User: The target is a DUF4375 domain-containing protein from Mycobacteriaceae, possibly just one domain of it: MVTVVLSEQGKVITGWPDNSYGTAGERMDSRFSFLGTAHVELLNEILARRSPPLLERVRQADVISPSDAEEITTVISDEVIDNLDDDWEPTDYGQAVSAVLAQFNAARVNEWP

The starting design is a 71-residue minibinder: SSKPIIEDVKITEDGILIIREKDDDTYRYKAYPLPNGLKEDSTFDVKVLVAGKEYTITVEIKKNGSFDVTL

Here is the predicted structure of the unmutated complex.
Amino acid sequence: MVTVVLSEQGKVITGWPDNSYGTAGERMDSRFSFLGTAHVELLNEILARRSPPLLERVRQADVISPSDAEEITTVISDEVIDNLDDDWEPTDYGQAVSAVLAQFNAARVNEWP
Amino acid sequence: SSKPIIEDVKITEDGILIIREKDDDTYRYKAYPLPNGLKEDSTFDVKVLVAGKEYTITVEIKKNGSFDVTL
Repeated sequence: MVTVVLSEQGKVITGWPDNSYGTAGERMDSRFSFLGTAHVELLNEILARRSPPLLERVRQADVISPSDAEEITTVISDEVIDNLDDDWEPTDYGQAVSAVLAQFNAARVNEWP
Repeated sequence: SSKPIIEDVKITEDGILIIREKDDDTYRYKAYPLPNGLKEDSTFDVKVLVAGKEYTITVEIKKNGSFDVTL
């Protein structure tokens, strides 16, 4: 299944196809391999900047705990908010962060419904 | 003395709910990922906390991908 994102700004989120969640969807490993490569890079950068202790704690386990996943979701959400333009629309970067949040949360909800 | 209220809401193209709170002349924003993203033909509630008060926001996503939000 391919997830289609509606964009009024012509910005197309060509993120990873939904088939990636079938490969690693049964486990949320601490290296975030259940996400596409570009999303993994961005998520690591956000966590390293906003909450180095959280990233370090996550790295000490093989899989992400439910409580750590919730904290990660909060951190990504704050990054979205910090990257809105004057019309409170995500900037180009904010939209990339929004995509990471959406895919991370989809995995989280699938793992712990 | 101020009493922030939910002034407006929108959803990003990836299914993130952004809430604009107004407190006098200032705005604050909060983001919440939608549990089912932008799944077409779905209706669900999002619970948010504003100034210690819990609100329920109802989101309807129609078959064409458009959405309605109700506080």

Where does it sit?

Advisor: Its strands lie against target helices bearing T73, S77, I81, Q95, S98, L101 and N105, and a target loop bearing L84, W88, E89 and P90. Binder D8, K10, I18, R20 and Y29 gather around target W88, while binder I16, A31 and P33 rest on the helices. All structures and binding effects here are computed predictions, with no experimental measurement behind them.

User: What happens with the binder swaps I16V+K30Q+V69I?

Advisor: The modelled interface improves, making this the best design so far. In the second strand, the smaller V16 keeps target S98 and L101 but gives up A102. Binder I18 gains target P90, and binder A31 gains target V80, so trimming a side chain may let the sheet settle closer. Position 30 still only grazes target I81, and 69 stays off the interface. No swap can be credited alone.

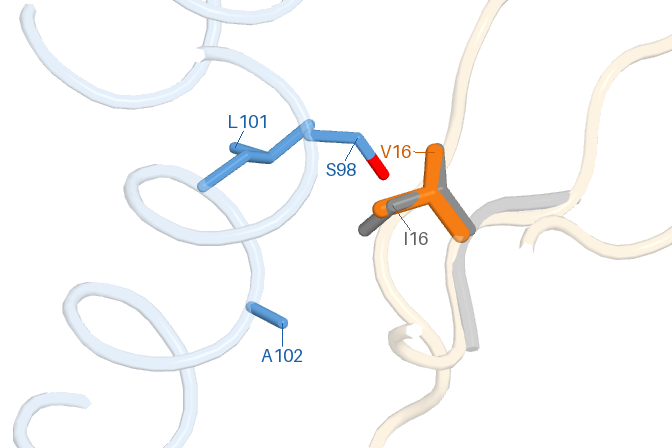
I16V beside target S98, L101 and A102, with the old side chain gray, the new one orange and target residues blue. Only one of the repeated predictions is pictured each time, with dashes for its possible hydrogen bonds; the text counts only contacts that most of the models share.

User: And P4T+V9A+E40P on top of that?

Advisor: Predicted affinity increases, and these swaps also carry forward into the best design so far. The contacts don't explain why: loop positions 4 and 40 make no lasting contact, position 9 only brushes target W88 before and after, and binder D14 loses its packing on target S98.

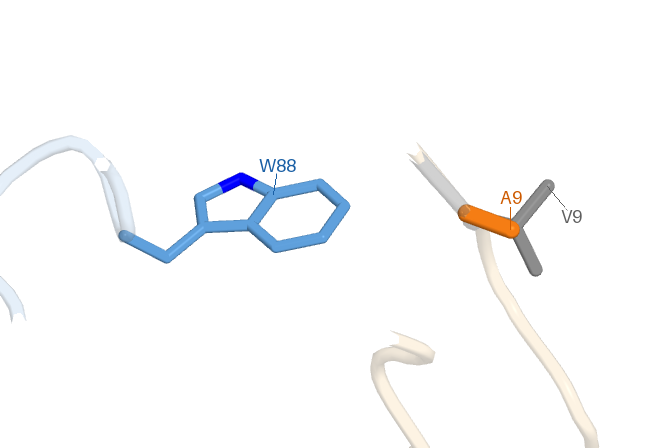
V9A near target W88.

User: What about R20H+A31F+L34M?

Advisor: The modelled interface deteriorates sharply, and no reliable pose emerges. Binder A31, in the third strand, fits against target S77, V80 and I81, with a backbone hydrogen bond to S77. A phenyl ring probably lacks room there, though replacing R20, which lies on target W88, could also matter.

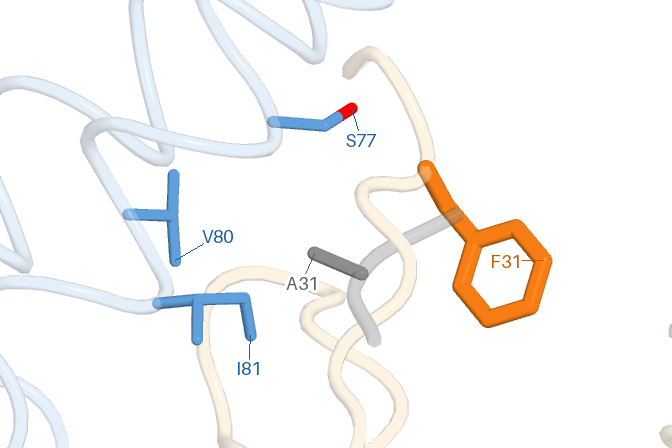
A31F, overlaid on the earlier pose, with target S77, V80 and I81.

User: How does E13K+S42T+A51D fare?

Advisor: Predicted affinity is essentially unchanged, so the best design so far stands. Loop position 13 skims target Q95 with either charge, and 42 and 51 are away from the interface. Binder D14 trades its hydrogen bond to target Q95 for packing on S98.

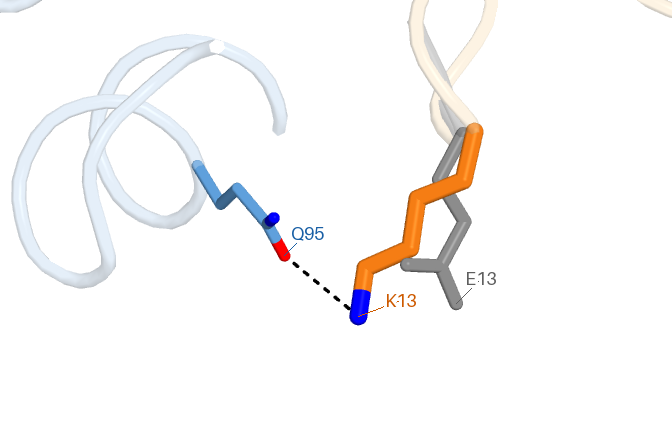
E13K near target Q95.

User: What does A9V+Q30P+K39A do?

Advisor: It brings a large decrease in predicted affinity. None of these positions makes substantial contact, yet the pose shifts: binder Y29 loses target I81, and binder A31 loses target S77 and V80. Proline lacks the backbone NH used in strand pairing, so P30 plausibly distorts the strand between them.

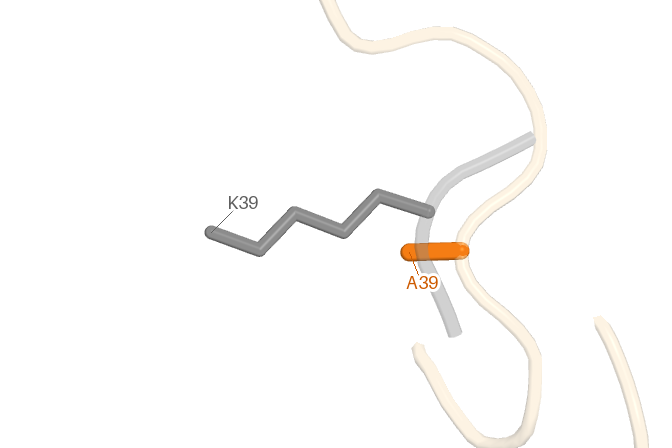
K39A, with no target residue close enough to be drawn.

User: And D8G+V16E+P33T?

Advisor: The modelled interface deteriorates badly. G8 gives up most of the contact with target W88. E16 loses target S98 and puts a charge beside hydrophobic L101. T33 loses proline's hold on target T73, L101 and N105. The binder shifts and its A31 leaves target S77 and V80, so several losses may be adding up.

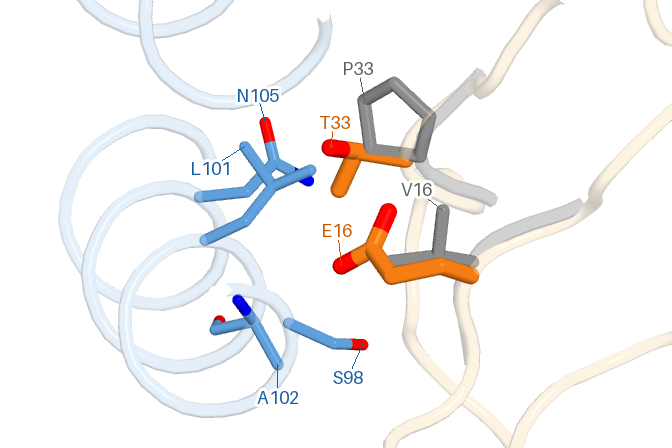
P33T and V16E with target S98, L101, A102 and N105.

User: What comes of E13Y+I19V+Y29R?

Advisor: Predicted affinity decreases steeply. Y13 now rests on target Q95, and position 19 stays marginal, but R29 keeps only target I81 and W88, losing L84. A charged side chain likely suits this hydrophobic patch less well than a ring. In the shifted pose, binder I18 also loses target P90.

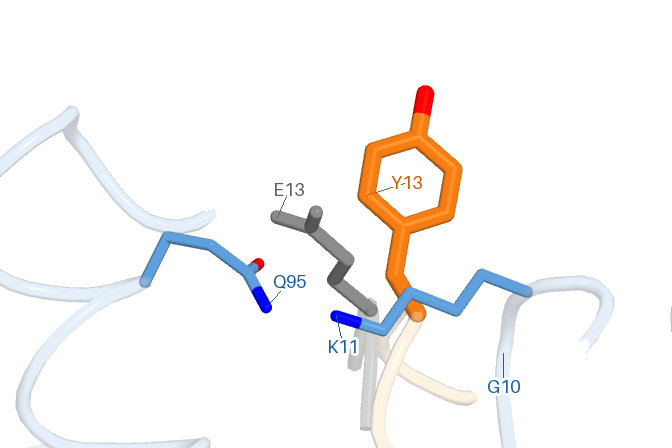
E13Y with target G10, K11 and Q95.

User: How about D14E+I19G+L34I?

Advisor: There is a marked deterioration in the modelled interface, and the pose moves. The longer E14 hydrogen-bonds to target S98 instead of Q95 and packs on both, along with A99. I34 remains peripheral. Position 19 hardly meets the target, but glycine there may weaken the strand carrying binder I18 and R20.

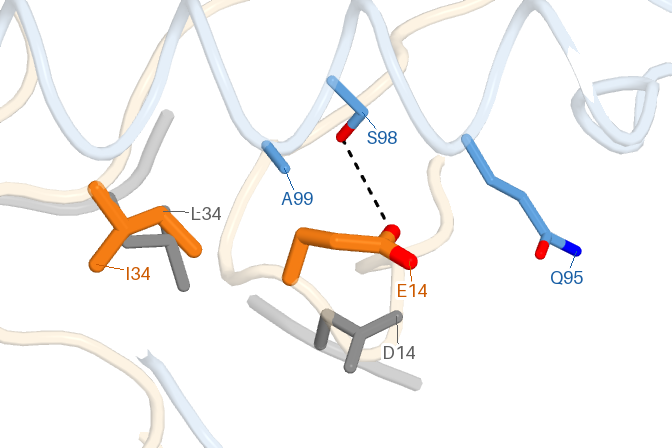
D14E and L34I with target Q95, S98 and A99.

User: What about D14W+I18V+P33V?

Advisor: Predicted affinity decreases greatly. W14 lies on target S98 and A99 without aspartate's hydrogen bond to Q95. The shorter V18 keeps target W88 but no longer reaches L84 or P90, and V33 loses target T73. As the pose shifts, binder T12 also loses its hydrogen bond to target S98. The added bulk at 14 apparently doesn't compensate.

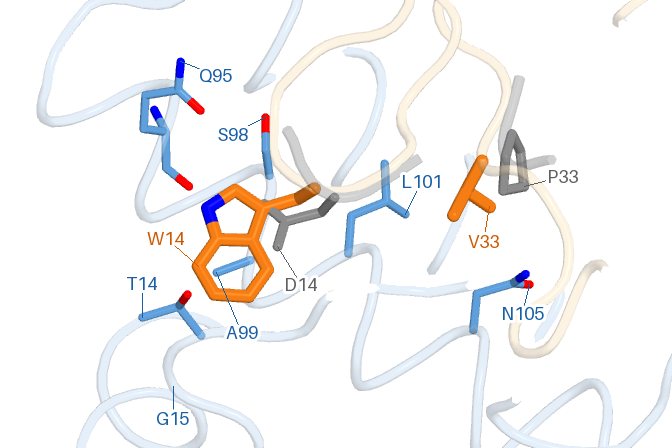
D14W and P33V with target Q95, S98, A99, L101 and N105.

User: And D14R+Q30M+A31L?

Advisor: The modelled interface deteriorates severely, leaving no dependable pose. Like phenylalanine, leucine may be too big for the space that binder A31 fills against target S77, V80 and I81. R14 also replaces the partner of target Q95, so the cause isn't isolated.

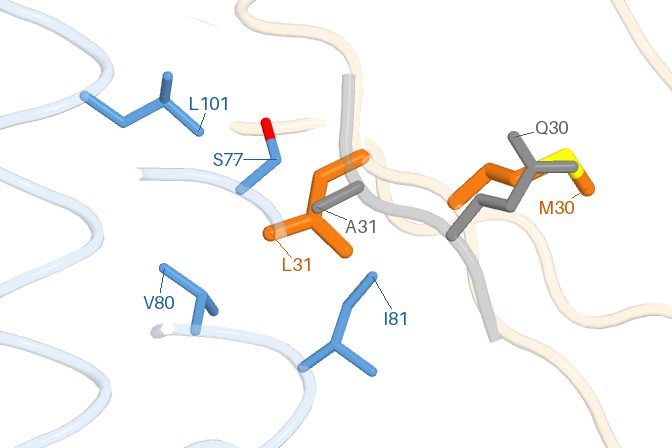
A31L and Q30M with target S77, V80, I81 and L101.

User: What happens with A9I+K10L+A31P?

Advisor: Predicted affinity decreases heavily, and the binder's placement becomes uncertain. In the first strand, K10 forms a salt bridge with target E89 and a hydrogen bond to the backbone of target D87. Leucine can do neither. Proline at 31 probably also disturbs the close backbone approach to target S77.

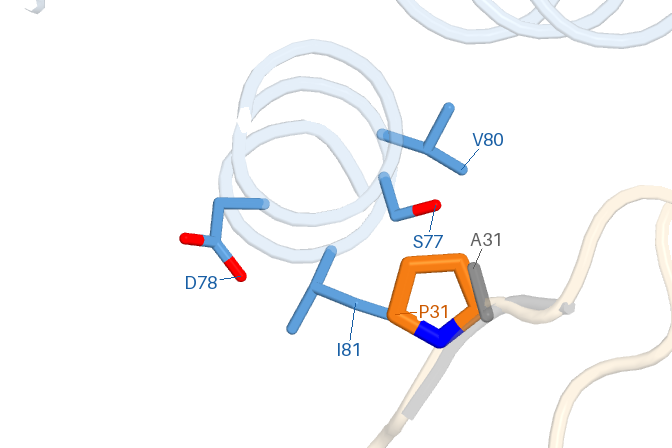
A31P, overlaid on the earlier pose, with target S77, D78, V80 and I81.

User: How does K10M+T12E+D14Y turn out?

Advisor: The modelled interface deteriorates considerably, with a shifted pose. M10 keeps target W88 but loses D87 and E89. E12 still touches target P90 and hydrogen-bonds to S98. Y14 spreads over target I13, Q95, S98 and A99 without the bond to Q95. The lost polar pairings seem to outweigh the wider packing.

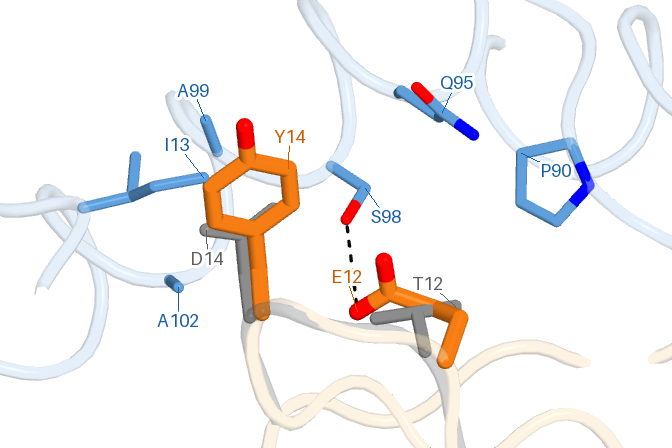
D14Y and T12E with target I13, P90, Q95, S98, A99 and A102.

User: And I18E+I19L+Y29A?

Advisor: A large decrease in predicted affinity follows, with no trustworthy pose. Binder I18 and Y29 together cover target I81, L84, W88 and P90. Putting a charge at one position and removing the ring at the other likely dismantles this hydrophobic cluster.

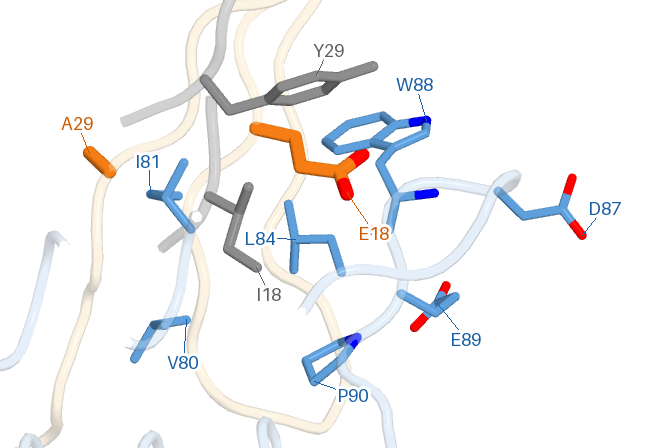
Y29A and I18E, overlaid on the earlier pose, with target I81, L84, W88 and P90.

User: What about R20K+L34Q+P35V?

Advisor: The modelled interface deteriorates strongly. K20 still lies on target W88, Q34 gains a backbone hydrogen bond to target N105, and V35 grazes target V4 instead of N105 and V109. The pose shifts, and binder D14 gains a hydrogen bond to the backbone of target A99. These contacts don't account for the decline.

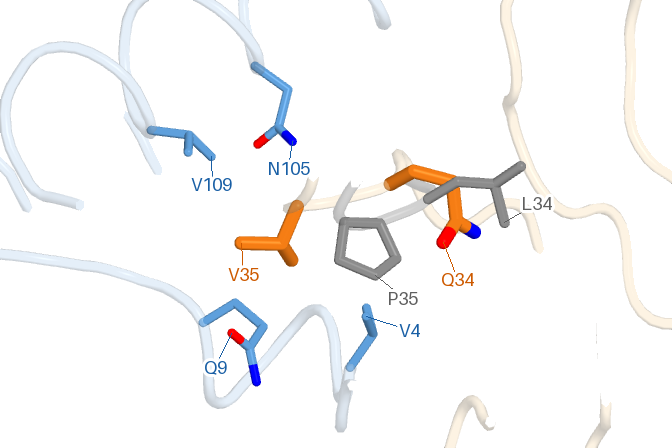
P35V and L34Q with target V4, Q9, N105 and V109.

User: What does E13D+D14K+P33I give?

Advisor: Predicted affinity decreases substantially. D13 leaves the target, K14 loses the hydrogen bond to target Q95, and I33 keeps target L101 and N105 but not T73. The shift also costs the hydrogen bonds from binder T12 to target S98 and from binder A31 to target S77. Proline's compact ring may seat this end better than a branched side chain.

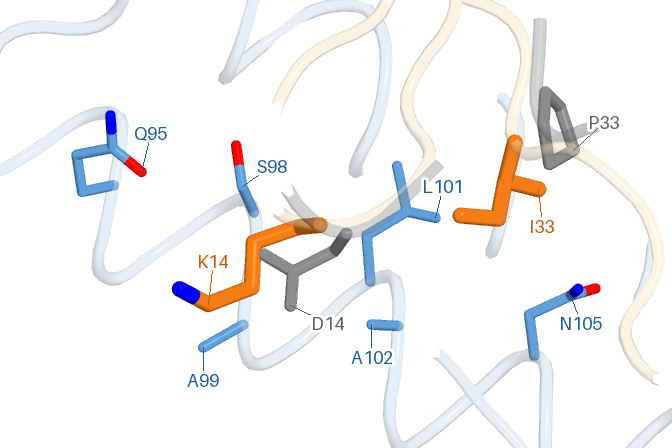
P33I and D14K with target Q95, S98, A99, L101 and N105.

User: And K10R+I18H+R20M?

Advisor: The modelled interface deteriorates drastically, and the binder takes a different pose. R10 keeps the salt bridge to target E89, but hydrogen-bonds to the backbone of W88 instead of D87. M20 stays on target W88. H18 abandons target L84, W88 and P90 and just brushes S98, suggesting that a polar ring poorly replaces isoleucine.

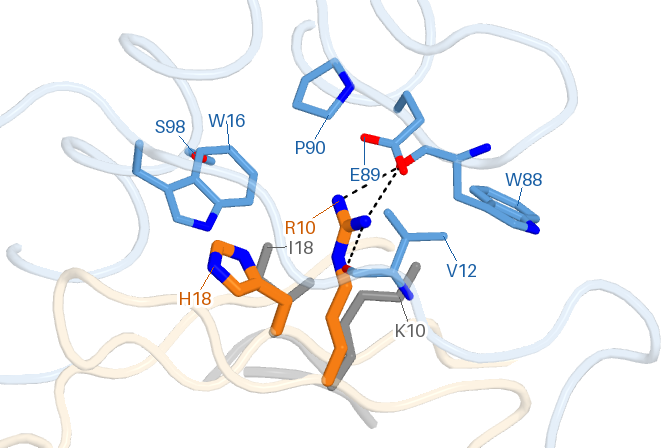
K10R and I18H with target W88, E89, P90 and S98.

User: How about E13D+V16N+Y29A?

Advisor: Predicted affinity decreases by a wide margin. N16 keeps target L101 and adds hydrogen bonding to S98, while D13 loses touch. A29 retains only target I81, losing L84 and W88, and the pose shifts. The new polar contacts apparently cannot replace the ring's hydrophobic packing.

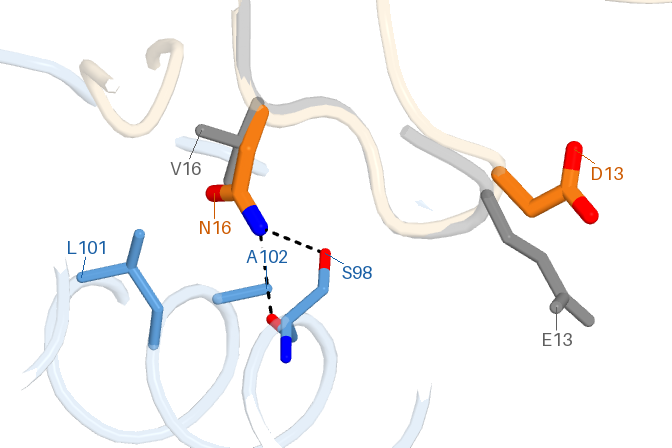
V16N and E13D with target S98, L101 and A102.

User: What happens with A9I+E13A+L34R?

Advisor: The modelled interface deteriorates a great deal. I9 still only skims target W88, A13 loses a faint contact with target Q95, and R34 gains a backbone hydrogen bond to target N105. The pose moves, taking binder T12 off target P90. The contacts offer little explanation for so large a change.

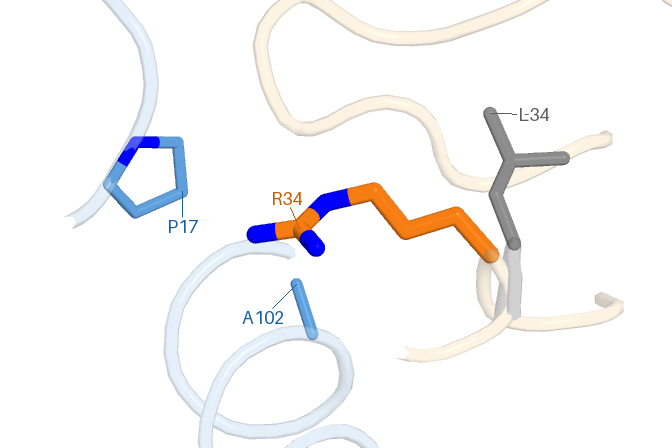
L34R with target P17 and A102.

User: And A9S+R20N+Y29F?

Advisor: Predicted affinity decreases sharply. S9 is clear of the target, N20 still touches target W88, and F29 keeps target I81, L84 and W88. Yet in the shifted pose, binder I18 loses target W88 and binder T12 loses target P90. Conservative-looking swaps can apparently unsettle their neighbours, though which is responsible is unclear.

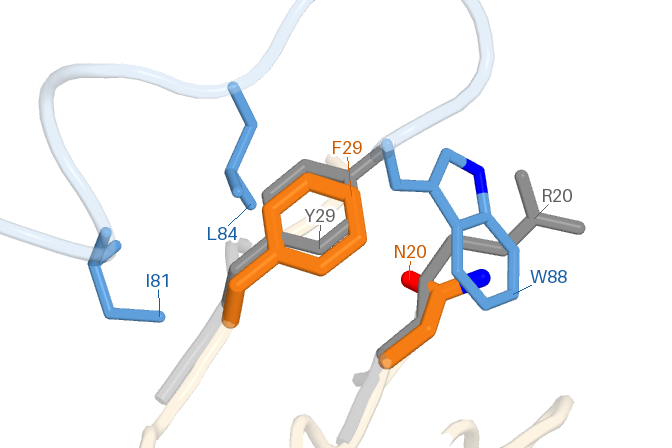
Y29F and R20N with target I81, L84 and W88.

User: Which design comes out best overall?

Advisor: The variant carrying I16V+K30Q+V69I and P4T+V9A+E40P. Its modelled interface is confidently predicted and greatly improved over the start: SSKTIIEDAKITEDGVLIIREKDDDTYRYQAYPLPNGLKPDSTFDVKVLVAGKEYTITVEIKKNGSFDITL

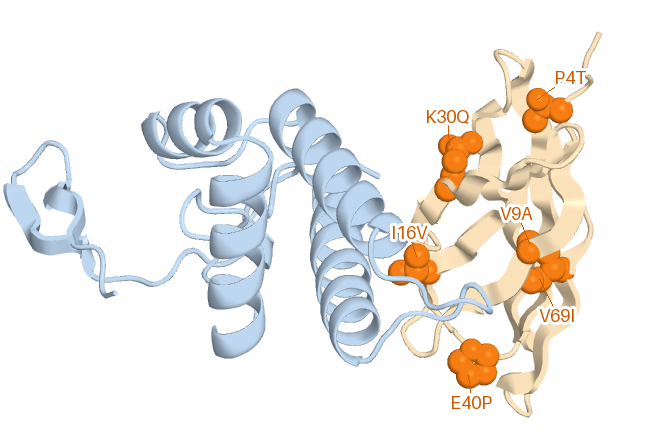
The final complex, with the target pale blue, the binder pale orange and side chains that differ from the start as orange spheres.

User: What does this target want from a binder?

Advisor: The predictions favor a hydrophobic cluster on target I81, L84, W88 and P90, supplied by isoleucine at binder position 18 and tyrosine at 29, with binder D8 and R20 flanking target W88. Along the helices they favor compact side chains: valine at 16 against target S98 and L101, alanine at 31 against target S77, V80 and I81, and proline at 33 against target T73, L101 and N105. The favored polar pairings are binder K10 with target E89 and the D87 backbone, binder T12 with target S98, and binder D14 with target Q95.

The predictions disfavor bulk at binder position 31, polar or shortened side chains at 18, losing the ring at 29 or the charge at 10, and proline or glycine swaps within the contacting strands. Extra contacts at 14 or 34 bring no predicted gain in the variants that have them. Since every swap comes with others, these preferences are inferences from combinations.